Designing a nanobody against rice monothiol glutaredoxin-S10

How does a protein get a grip on a surface made largely of charged side chains, small residues and exposed backbone? This site on monothiol glutaredoxin-S10, from Oryza sativa subsp. japonica, mixes acids and bases with a few hydrophobic groups across helices and their adjoining loops. Water already satisfies its polar atoms, so a binder has to repay whatever solvation it takes away.

The target sequence is: MPPRSLTLSRLPVAALGLPFSSCSPPPPRLRFPFAARRARSLATRASSSSPDSSFGSRMEDSVKRTLADNPVVIYSKSWCSYSMEVKALFKRIGVQPHVIELDQLGAQGPQLQKVLERLTGQSTVPNVFIGGKHIGGCTDTVKLHRKGELATMLSELDIDVNNS

The starting nanobody (VHH) is: QVQLQESGGGLVQPGGSLRLSCAASGGTGRSLSMSWVRQAPGEGREWVSSILLSSGGTFYADSVKGRFTIARDNVKNTLYLLMDSLKSDDTAVYYCAKNDYSRSGNLSPHWGQGTQVTVSS

Predicted complex (target, then binder):
Amino acid sequence: MPPRSLTLSRLPVAALGLPFSSCSPPPPRLRFPFAARRARSLATRASSSSPDSSFGSRMEDSVKRTLADNPVVIYSKSWCSYSMEVKALFKRIGVQPHVIELDQLGAQGPQLQKVLERLTGQSTVPNVFIGGKHIGGCTDTVKLHRKGELATMLSELDIDVNNS
Amino acid sequence: QVQLQESGGGLVQPGGSLRLSCAASGGTGRSLSMSWVRQAPGEGREWVSSILLSSGGTFYADSVKGRFTIARDNVKNTLYLLMDSLKSDDTAVYYCAKNDYSRSGNLSPHWGQGTQVTVSS
């Protein structure tokens, strides 16, 4: 009997009825070993003395600074297909986002994710910001693009957008 | 060509106040924000405060929150940092930054030369 899996690989993500623009952890199988390098120690210049709540305040300042400095920000995980889809969207339209890969930050990654959830209500990646405004995840970003609203937001920031 | 000139630094007693200014001139670059960043002797640079140029939204590091106020005069194209209740830990060179980005979104900040603030008892 031939395998009946031929139809699974040809459907786009939207056609599979995936309404969320967030990543679930993949099932536990070792497609590749975790290629993440050993997490660097949590030696941040500002973190030398504080309890966890004070540590969360430094993470919040880091997020605020990042959003203030960069016109397009994506909080991402390097293995996440929805995060890859959003990065590919920006690349296709000629825009280079500032990407923060939470899975590459060691213990700070989950802490940043909690801070982002507190600030935005979104616990998932990709977590997208334009001009300091929270856009949402992959589905939200793609919807704005299809409506032409993503191009409008970027034009207001004087960022060139390809019409592809 | 963006040029940034800080002024208003000096020597002050603890509990005192200073106002720093950053005059911006030249360039028609795209900017999201302007910032104050400080560097104490023998330490790395520490972000202090930012202001969004479009909305006027302000952000502060926890170490200065409630004591420092960032403001911008759009007519004079000048950024201010109003510093109250100064402590010896505030002693540093204070730098102004204009956070320009390219038409593709790449960050390309411009920095001033810095102004010294010294708080001594």
């Amino acid at each position: 009997m031939p395998p009946r899996s031929l139809t699974l690989s040809r459907l786009p993500v939207a056609a599979l009825g995936l309404p969320f623009s967030s990543c679930s952890p993949p099932p536990p199988r070792l497609r590749f070993p975790f290629a993440a390098r050993r997490a660097r120690s949590l030696a941040t210049r500002a973190s030398s003395s504080s309890p966890d709540s004070s540590f969360g305040s430094r993470m919040e300042d880091s997020v605020k600074r990042t959003l203030a400095d960069n016109p397009v920000v994506i909080y991402s995980k390097s293995w996440c297909s929805y995060s890859m889809e959003v990065k590919a969207l920006f690349k296709r339209i000629g825009v280079q986002p500032h990407v923060i890969e939470l899975d590459q930050l060691g213990a700070q990654g989950p802490q940043l994710q909690k801070v982002l959830e507190r600030l935005t209500g979104q616990s998932t990646v990709p977590n997208v910001f334009i001009g300091g405004k929270h856009i949402g995840g992959c589905t939200d970003t793609v919807k704005l693009h299809r409506k032409g609203e993503l191009a409008t937001m970027l034009s207001e920031l004087d960022i060139d957008v390809n019409n592809s | 060509q963006v040029q940034l000139q800080e002024s208003g630094g000096g020597l002050v007693q603890p509990g005192g106040s200073l106002r720093l200014s950053c005059a911006a001139s030249g360039g028609t670059g795209r900017s999201l924000s302007m910032s104050w960043v400080r560097q104490a002797p023998g330490e790395g640079r520490e972000w202090v405060s930012s202001i969004l140029l479009s909305s006027g939204g302000t952000f502060y590091a926890d170490s200065v929150k409630g004591r420092f106020t960032i403001a911008r005069d759009n007519v004079k194209n000048t950024l201010y940092l109003l510093m109250d209740s100064l402590k010896s830990d505030d002693t540093a060179v204070y730098y102004c930054a204009k956070n320009d980005y390219s038409r593709s979104g790449n960050l390309s900040p411009h920095w001033g030369q810095g102004t010294q603030v010294t708080v001594s008892s």

Every structure and every effect on binding described here is predicted by computation, not measured. Numbering runs sequentially along each chain and follows no antibody scheme.

In the starting model, the binder's S33 and L52 meet target A68, its N99 and L107 meet target D69, and its Y101 lies against target P71, L157 and I159. Each trial alters the current lead, meaning the best design so far.

1. What happens when two small CDR2 residues become arginines, through S54R and G57R? The double mutant is a better predicted binder and becomes the current lead. Neither original residue keeps a consistent hold on the target, whereas R54 rests against target L157 and R57 hydrogen-bonds to the backbone of target G132. Binder L32 also gains contact with target D69. The long side chains probably bridge gaps that serine and glycine cannot, but because they arrive together, neither can be credited alone.

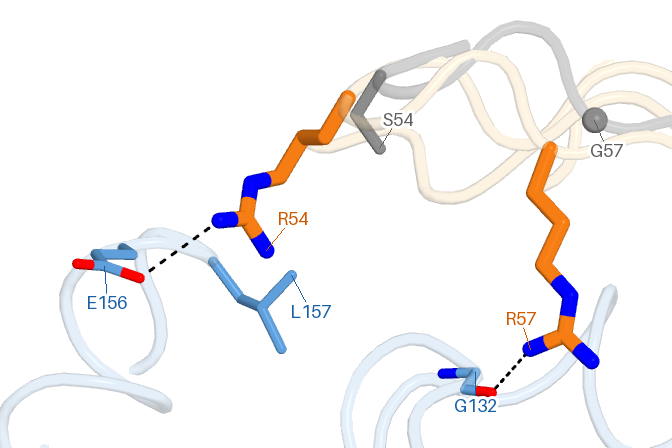
S54R and G57R are shown with target G132, E156 and L157, with old side chains in gray, new ones in orange and target residues in blue. The close-ups each come from a single predicted structure, whose polar contacts are dashed; only those that persist from model to model count as bonds in the text.

2. Does an added methyl group in CDR3, from S108T, make a difference? Predicted binding is about the same, and the current lead stands. Neither serine nor threonine engages the target steadily here, which may explain the indifference. New contacts do appear elsewhere, including a salt bridge from binder D62 to target R38, but they bring no net advantage.

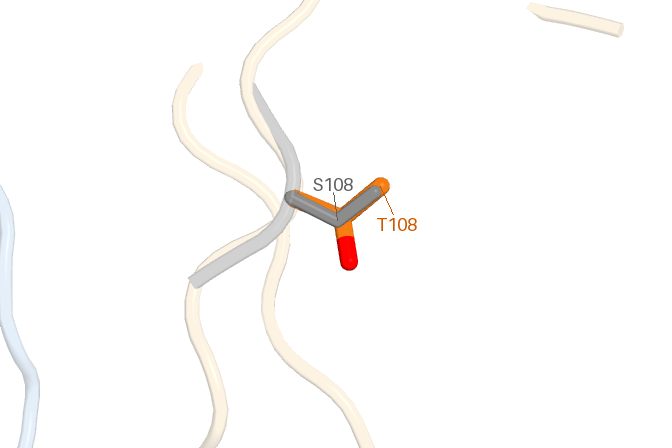
S108T is shown with the old binder laid onto the new pose and no target residue near enough to draw.

3. How does an aromatic ring fare in CDR3, introduced by N106Y? The two designs are roughly level by the score, so N106 stays. Asparagine and tyrosine both touch target Q96 and hydrogen-bond to it, so the larger residue seems to do the same job. Elsewhere, binder R57 loses its bond to target G132 and binder L107 leaves target D69, at no evident overall cost.

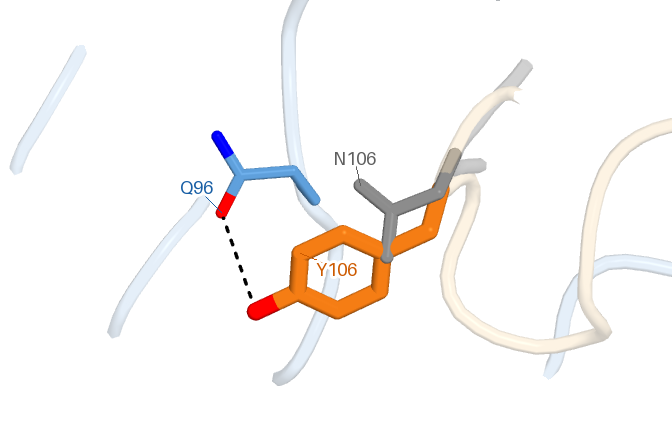
N106Y is shown beside target Q96.

4. What if S104D places a negative charge in the same loop? It is predicted to strengthen binding slightly and is carried forward. S104 makes a backbone-to-backbone hydrogen bond with target Q96, while D104 has no lasting partner, so the local contacts do not explain the gain. Around target D158, however, binder R54 gains a salt bridge as it leaves target L157, and binder R30 trades its own salt bridge for a backbone hydrogen bond. Binder L52 also reaches target G131. The small benefit may therefore be indirect.

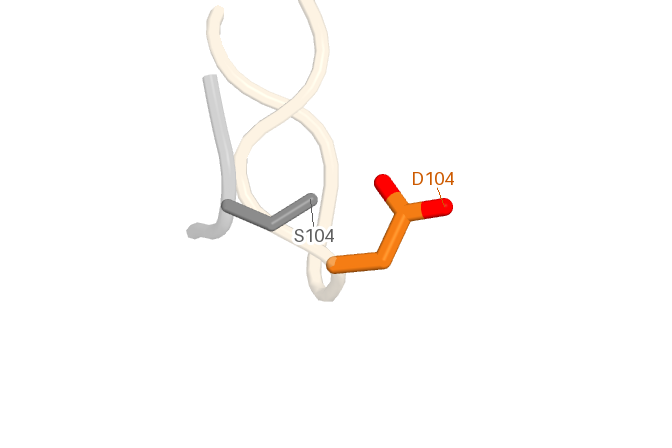
S104D is shown with the old binder superimposed on the new pose and no target residue within drawing range.

5. What follows when Y101A trims a CDR3 ring to a methyl group? The result is a far poorer predicted binder and is set aside. In the current lead, Y101 lies against target P71 and I159 and hydrogen-bonds to the backbone of target L157. With alanine, the model cannot place the binder reliably. This suggests that tyrosine acts as an anchor, offering both a broad hydrophobic face and a polar group.

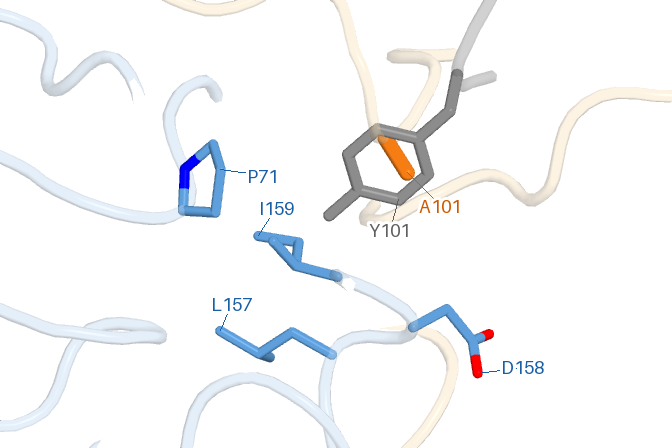
Y101A is shown with target P71, L157, D158 and I159.

6. Would tyrosine suit the start of CDR3, as N99Y? This mutation is predicted to weaken binding and is not kept. Asparagine hydrogen-bonds to target D69, whereas tyrosine only leans against it. Covering an acidic residue while withdrawing a hydrogen bond is plausibly a poor exchange, and new contacts elsewhere, such as binder R57 against target K133, do not make up for it.

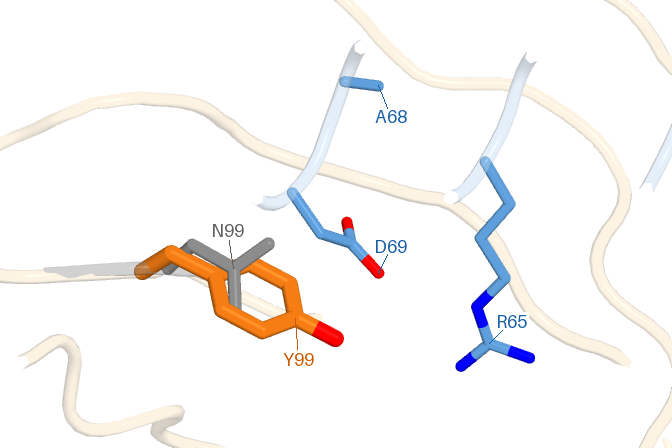
N99Y is shown with target R65, A68 and D69.

7. How does CDR1 respond to the longer, nonpolar side chain of S33M? The design is far inferior by the score, and serine remains. S33 hydrogen-bonds to the backbone of target A68, an interaction that requires a close approach. Methionine lacks the hydroxyl and needs more room, so it may both remove the bond and crowd the interface. No dependable binding arrangement emerges for the mutant, which leaves its contacts uncertain.

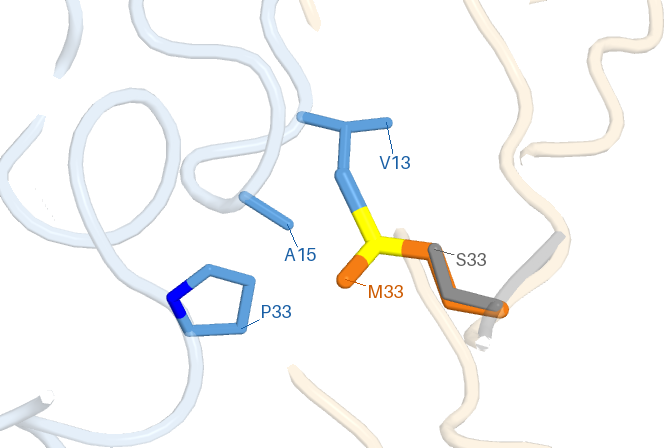
S33M is shown with target V13, A15 and P33, with the old binder laid onto the new pose.

8. What does a larger hydrophobic residue do in CDR2, with L52W? It makes a much poorer predicted binder, so leucine is retained. L52 sits against target A68 and G131. Tryptophan touches these as well as target L67 and G132, but the binder shifts, and its R30 and R54 lose their hydrogen bond and salt bridge to target D158. The bulky ring apparently makes room for itself at the expense of other interactions. More contact at one residue need not mean a better interface.

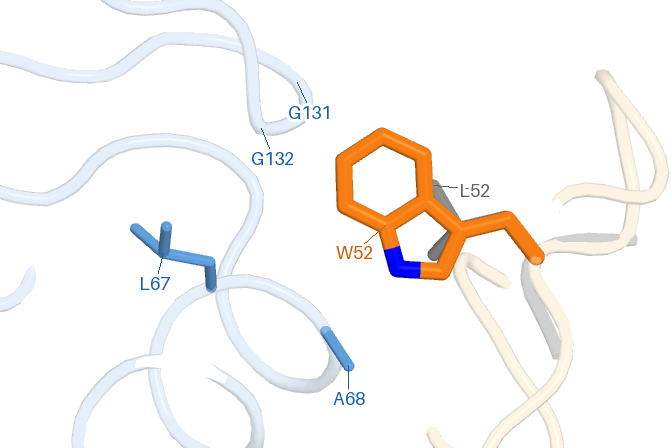
L52W is shown with target L67, A68, G131 and G132, with the old binder superimposed on the new pose.

9. What about a long, basic side chain in CDR3, from N99R? This design is superior by the score and becomes the current lead. Where asparagine offers a hydrogen bond to target D69, arginine both lies against that residue and bonds to its backbone. Since tyrosine supplied the packing alone and fared worse, the combination seems to be what matters. A positive charge may also suit this acidic neighbor, although no salt bridge is modelled.

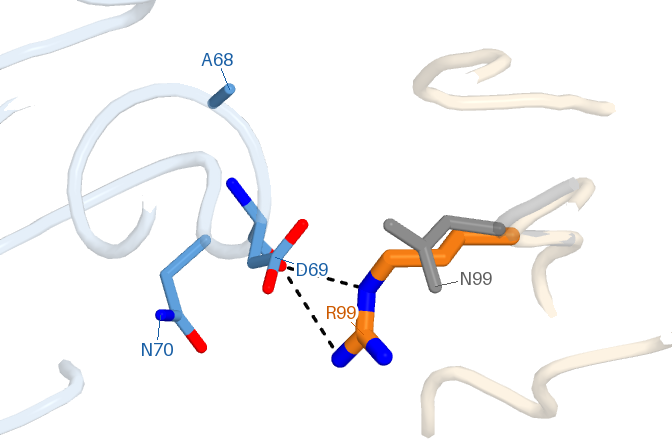
N99R is shown with target A68, D69 and N70.

10. What is the effect of adding one hydroxyl to a CDR2 ring, through F59Y? Binding is predicted to weaken, and phenylalanine stays. F59 covers target L67, A68 and G132. Tyrosine keeps A68, touches target K64 and hydrogen-bonds to the G132 backbone, but gives up L67. Binder R99 also loses its bond to the backbone of target D69. Satisfying the hydroxyl may draw the ring out of a better hydrophobic fit.

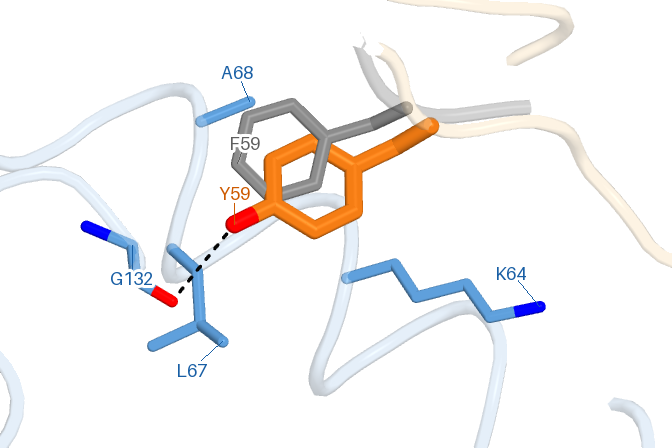
F59Y is shown with target K64, L67, A68 and G132.

11. Does it matter where a side chain branches, as with L32I in CDR1? The isomer is a far poorer predicted binder and is dropped. Leucine spans target D69, N70 and P71, while isoleucine keeps only P71. The binder moves, its F59 leaves target L67, and its R30 changes how it meets target D158. Branching next to the backbone probably fits this stretch less well, even though size and hydrophobicity hardly change.

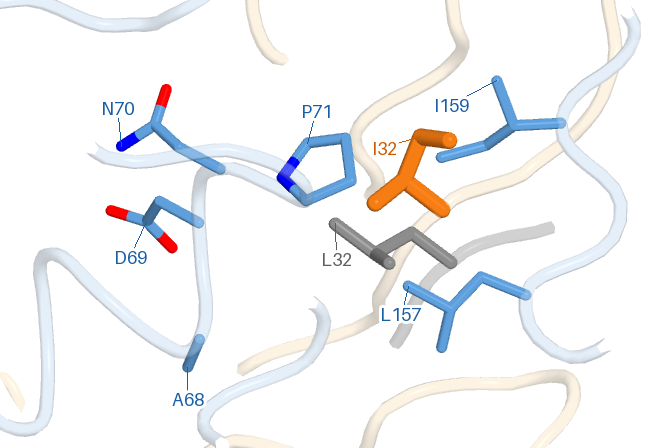
L32I is shown with target A68, D69, N70, P71, L157 and I159.

12. How does an aliphatic residue compare with an aromatic one in CDR3, through Y101L? The mutation is predicted to weaken binding greatly, and the current lead is unchanged. Here Y101 bonds to the backbone of target L157 and rests on target D158 and I159. Leucine touches target P71 and L157, but its side chain cannot form a hydrogen bond. The binder repositions, and its L52 loses target G131. Taken with the alanine result, this suggests that hydrophobic contact alone cannot replace tyrosine's shape and polarity.

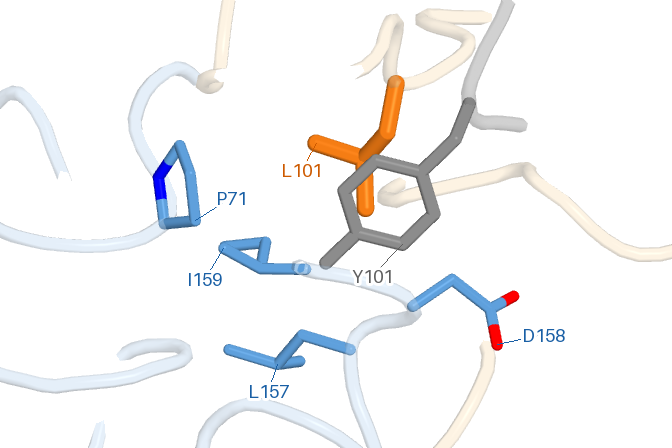
Y101L is shown with target P71, L157, D158 and I159.

13. What comes of making a CDR3 residue smaller and more polar, with L107T? By the score it is much inferior, so L107 is kept. Leucine only grazes target D69, N70 and P71, and threonine adds a hydrogen bond to the D69 backbone. Yet binder L32 loses target D69 and N70, and binder R30 loses its bond to target D158. Leucine may support the neighboring packing, since its own light contacts do not account for so large an effect.

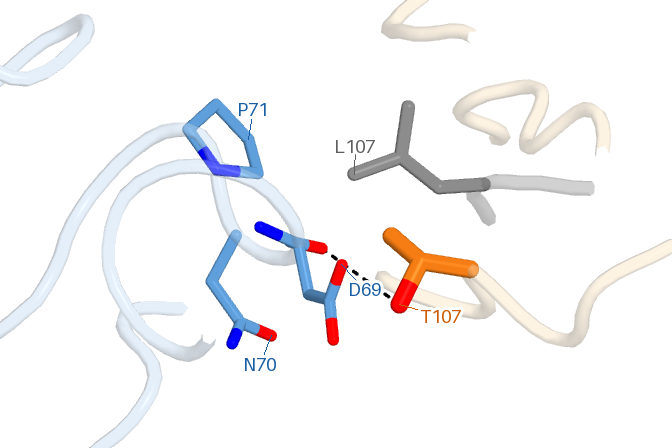
L107T is shown with target D69, N70 and P71.

14. What if R57I removes an arginine from CDR2 while Y101R adds one to CDR3? The pair is predicted to weaken binding sharply and is not adopted. R57 rests on target G132, whereas I57 meets target R40 and K133. R101 keeps target I159 but loses tyrosine's contact with target D158 and its bond to the L157 backbone. Binder R54 also comes away from target E156 and D158. The other replacements of Y101 make that mutation a likely contributor, but this trial cannot separate the two.

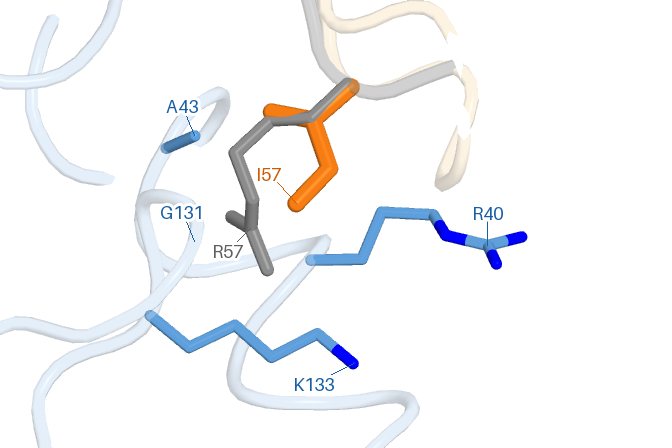
R57I is shown with target R40, A43, G131 and K133, with the old binder laid onto the new pose.

The best design overall is the one from trial 9, carrying S54R, G57R, N99R and S104D. It is a far better predicted binder than the starting nanobody, and its interface is modelled with confidence.

Its sequence is: QVQLQESGGGLVQPGGSLRLSCAASGGTGRSLSMSWVRQAPGEGREWVSSILLRSGRTFYADSVKGRFTIARDNVKNTLYLLMDSLKSDDTAVYYCAKRDYSRDGNLSPHWGQGTQVTVSS

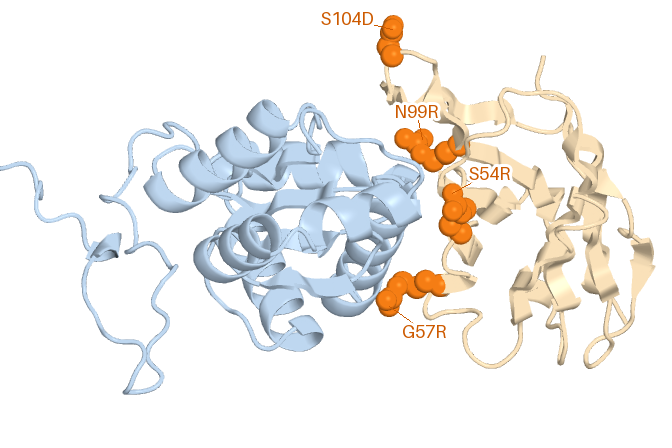
The whole final complex is shown with the target in pale blue, the binder in pale orange and the side chains that differ from the start as orange spheres.

What, then, does this target want from a binder? The predictions favor closely fitted side chains combined with hydrogen bonds to the target's exposed backbone. On the binder, that means a small serine at 33 for target A68, leucine at 32 along target D69 to P71, and tyrosine at 101 for target L157 to I159. Leucine at 52 and phenylalanine at 59 cover the patch around target A68, G131 and G132, and leucine at 107 is worth keeping despite its light touch.

Around these residues, the predictions favor the reach of arginine. At binder position 99 it combines packing and hydrogen bonding on target D69, and as a pair at 54 and 57 it reaches target E156, D158 and G132. Aspartate at binder position 104 helps slightly, while 106 and 108 tolerate the one substitution tried at each.

They disfavor added bulk at binder positions 33 and 52, altered branching at 32, tyrosine at 59 or 99, threonine at 107, and the tested replacements of Y101. A new contact is worth having only if it outweighs what it disturbs in the rest of the modelled interface.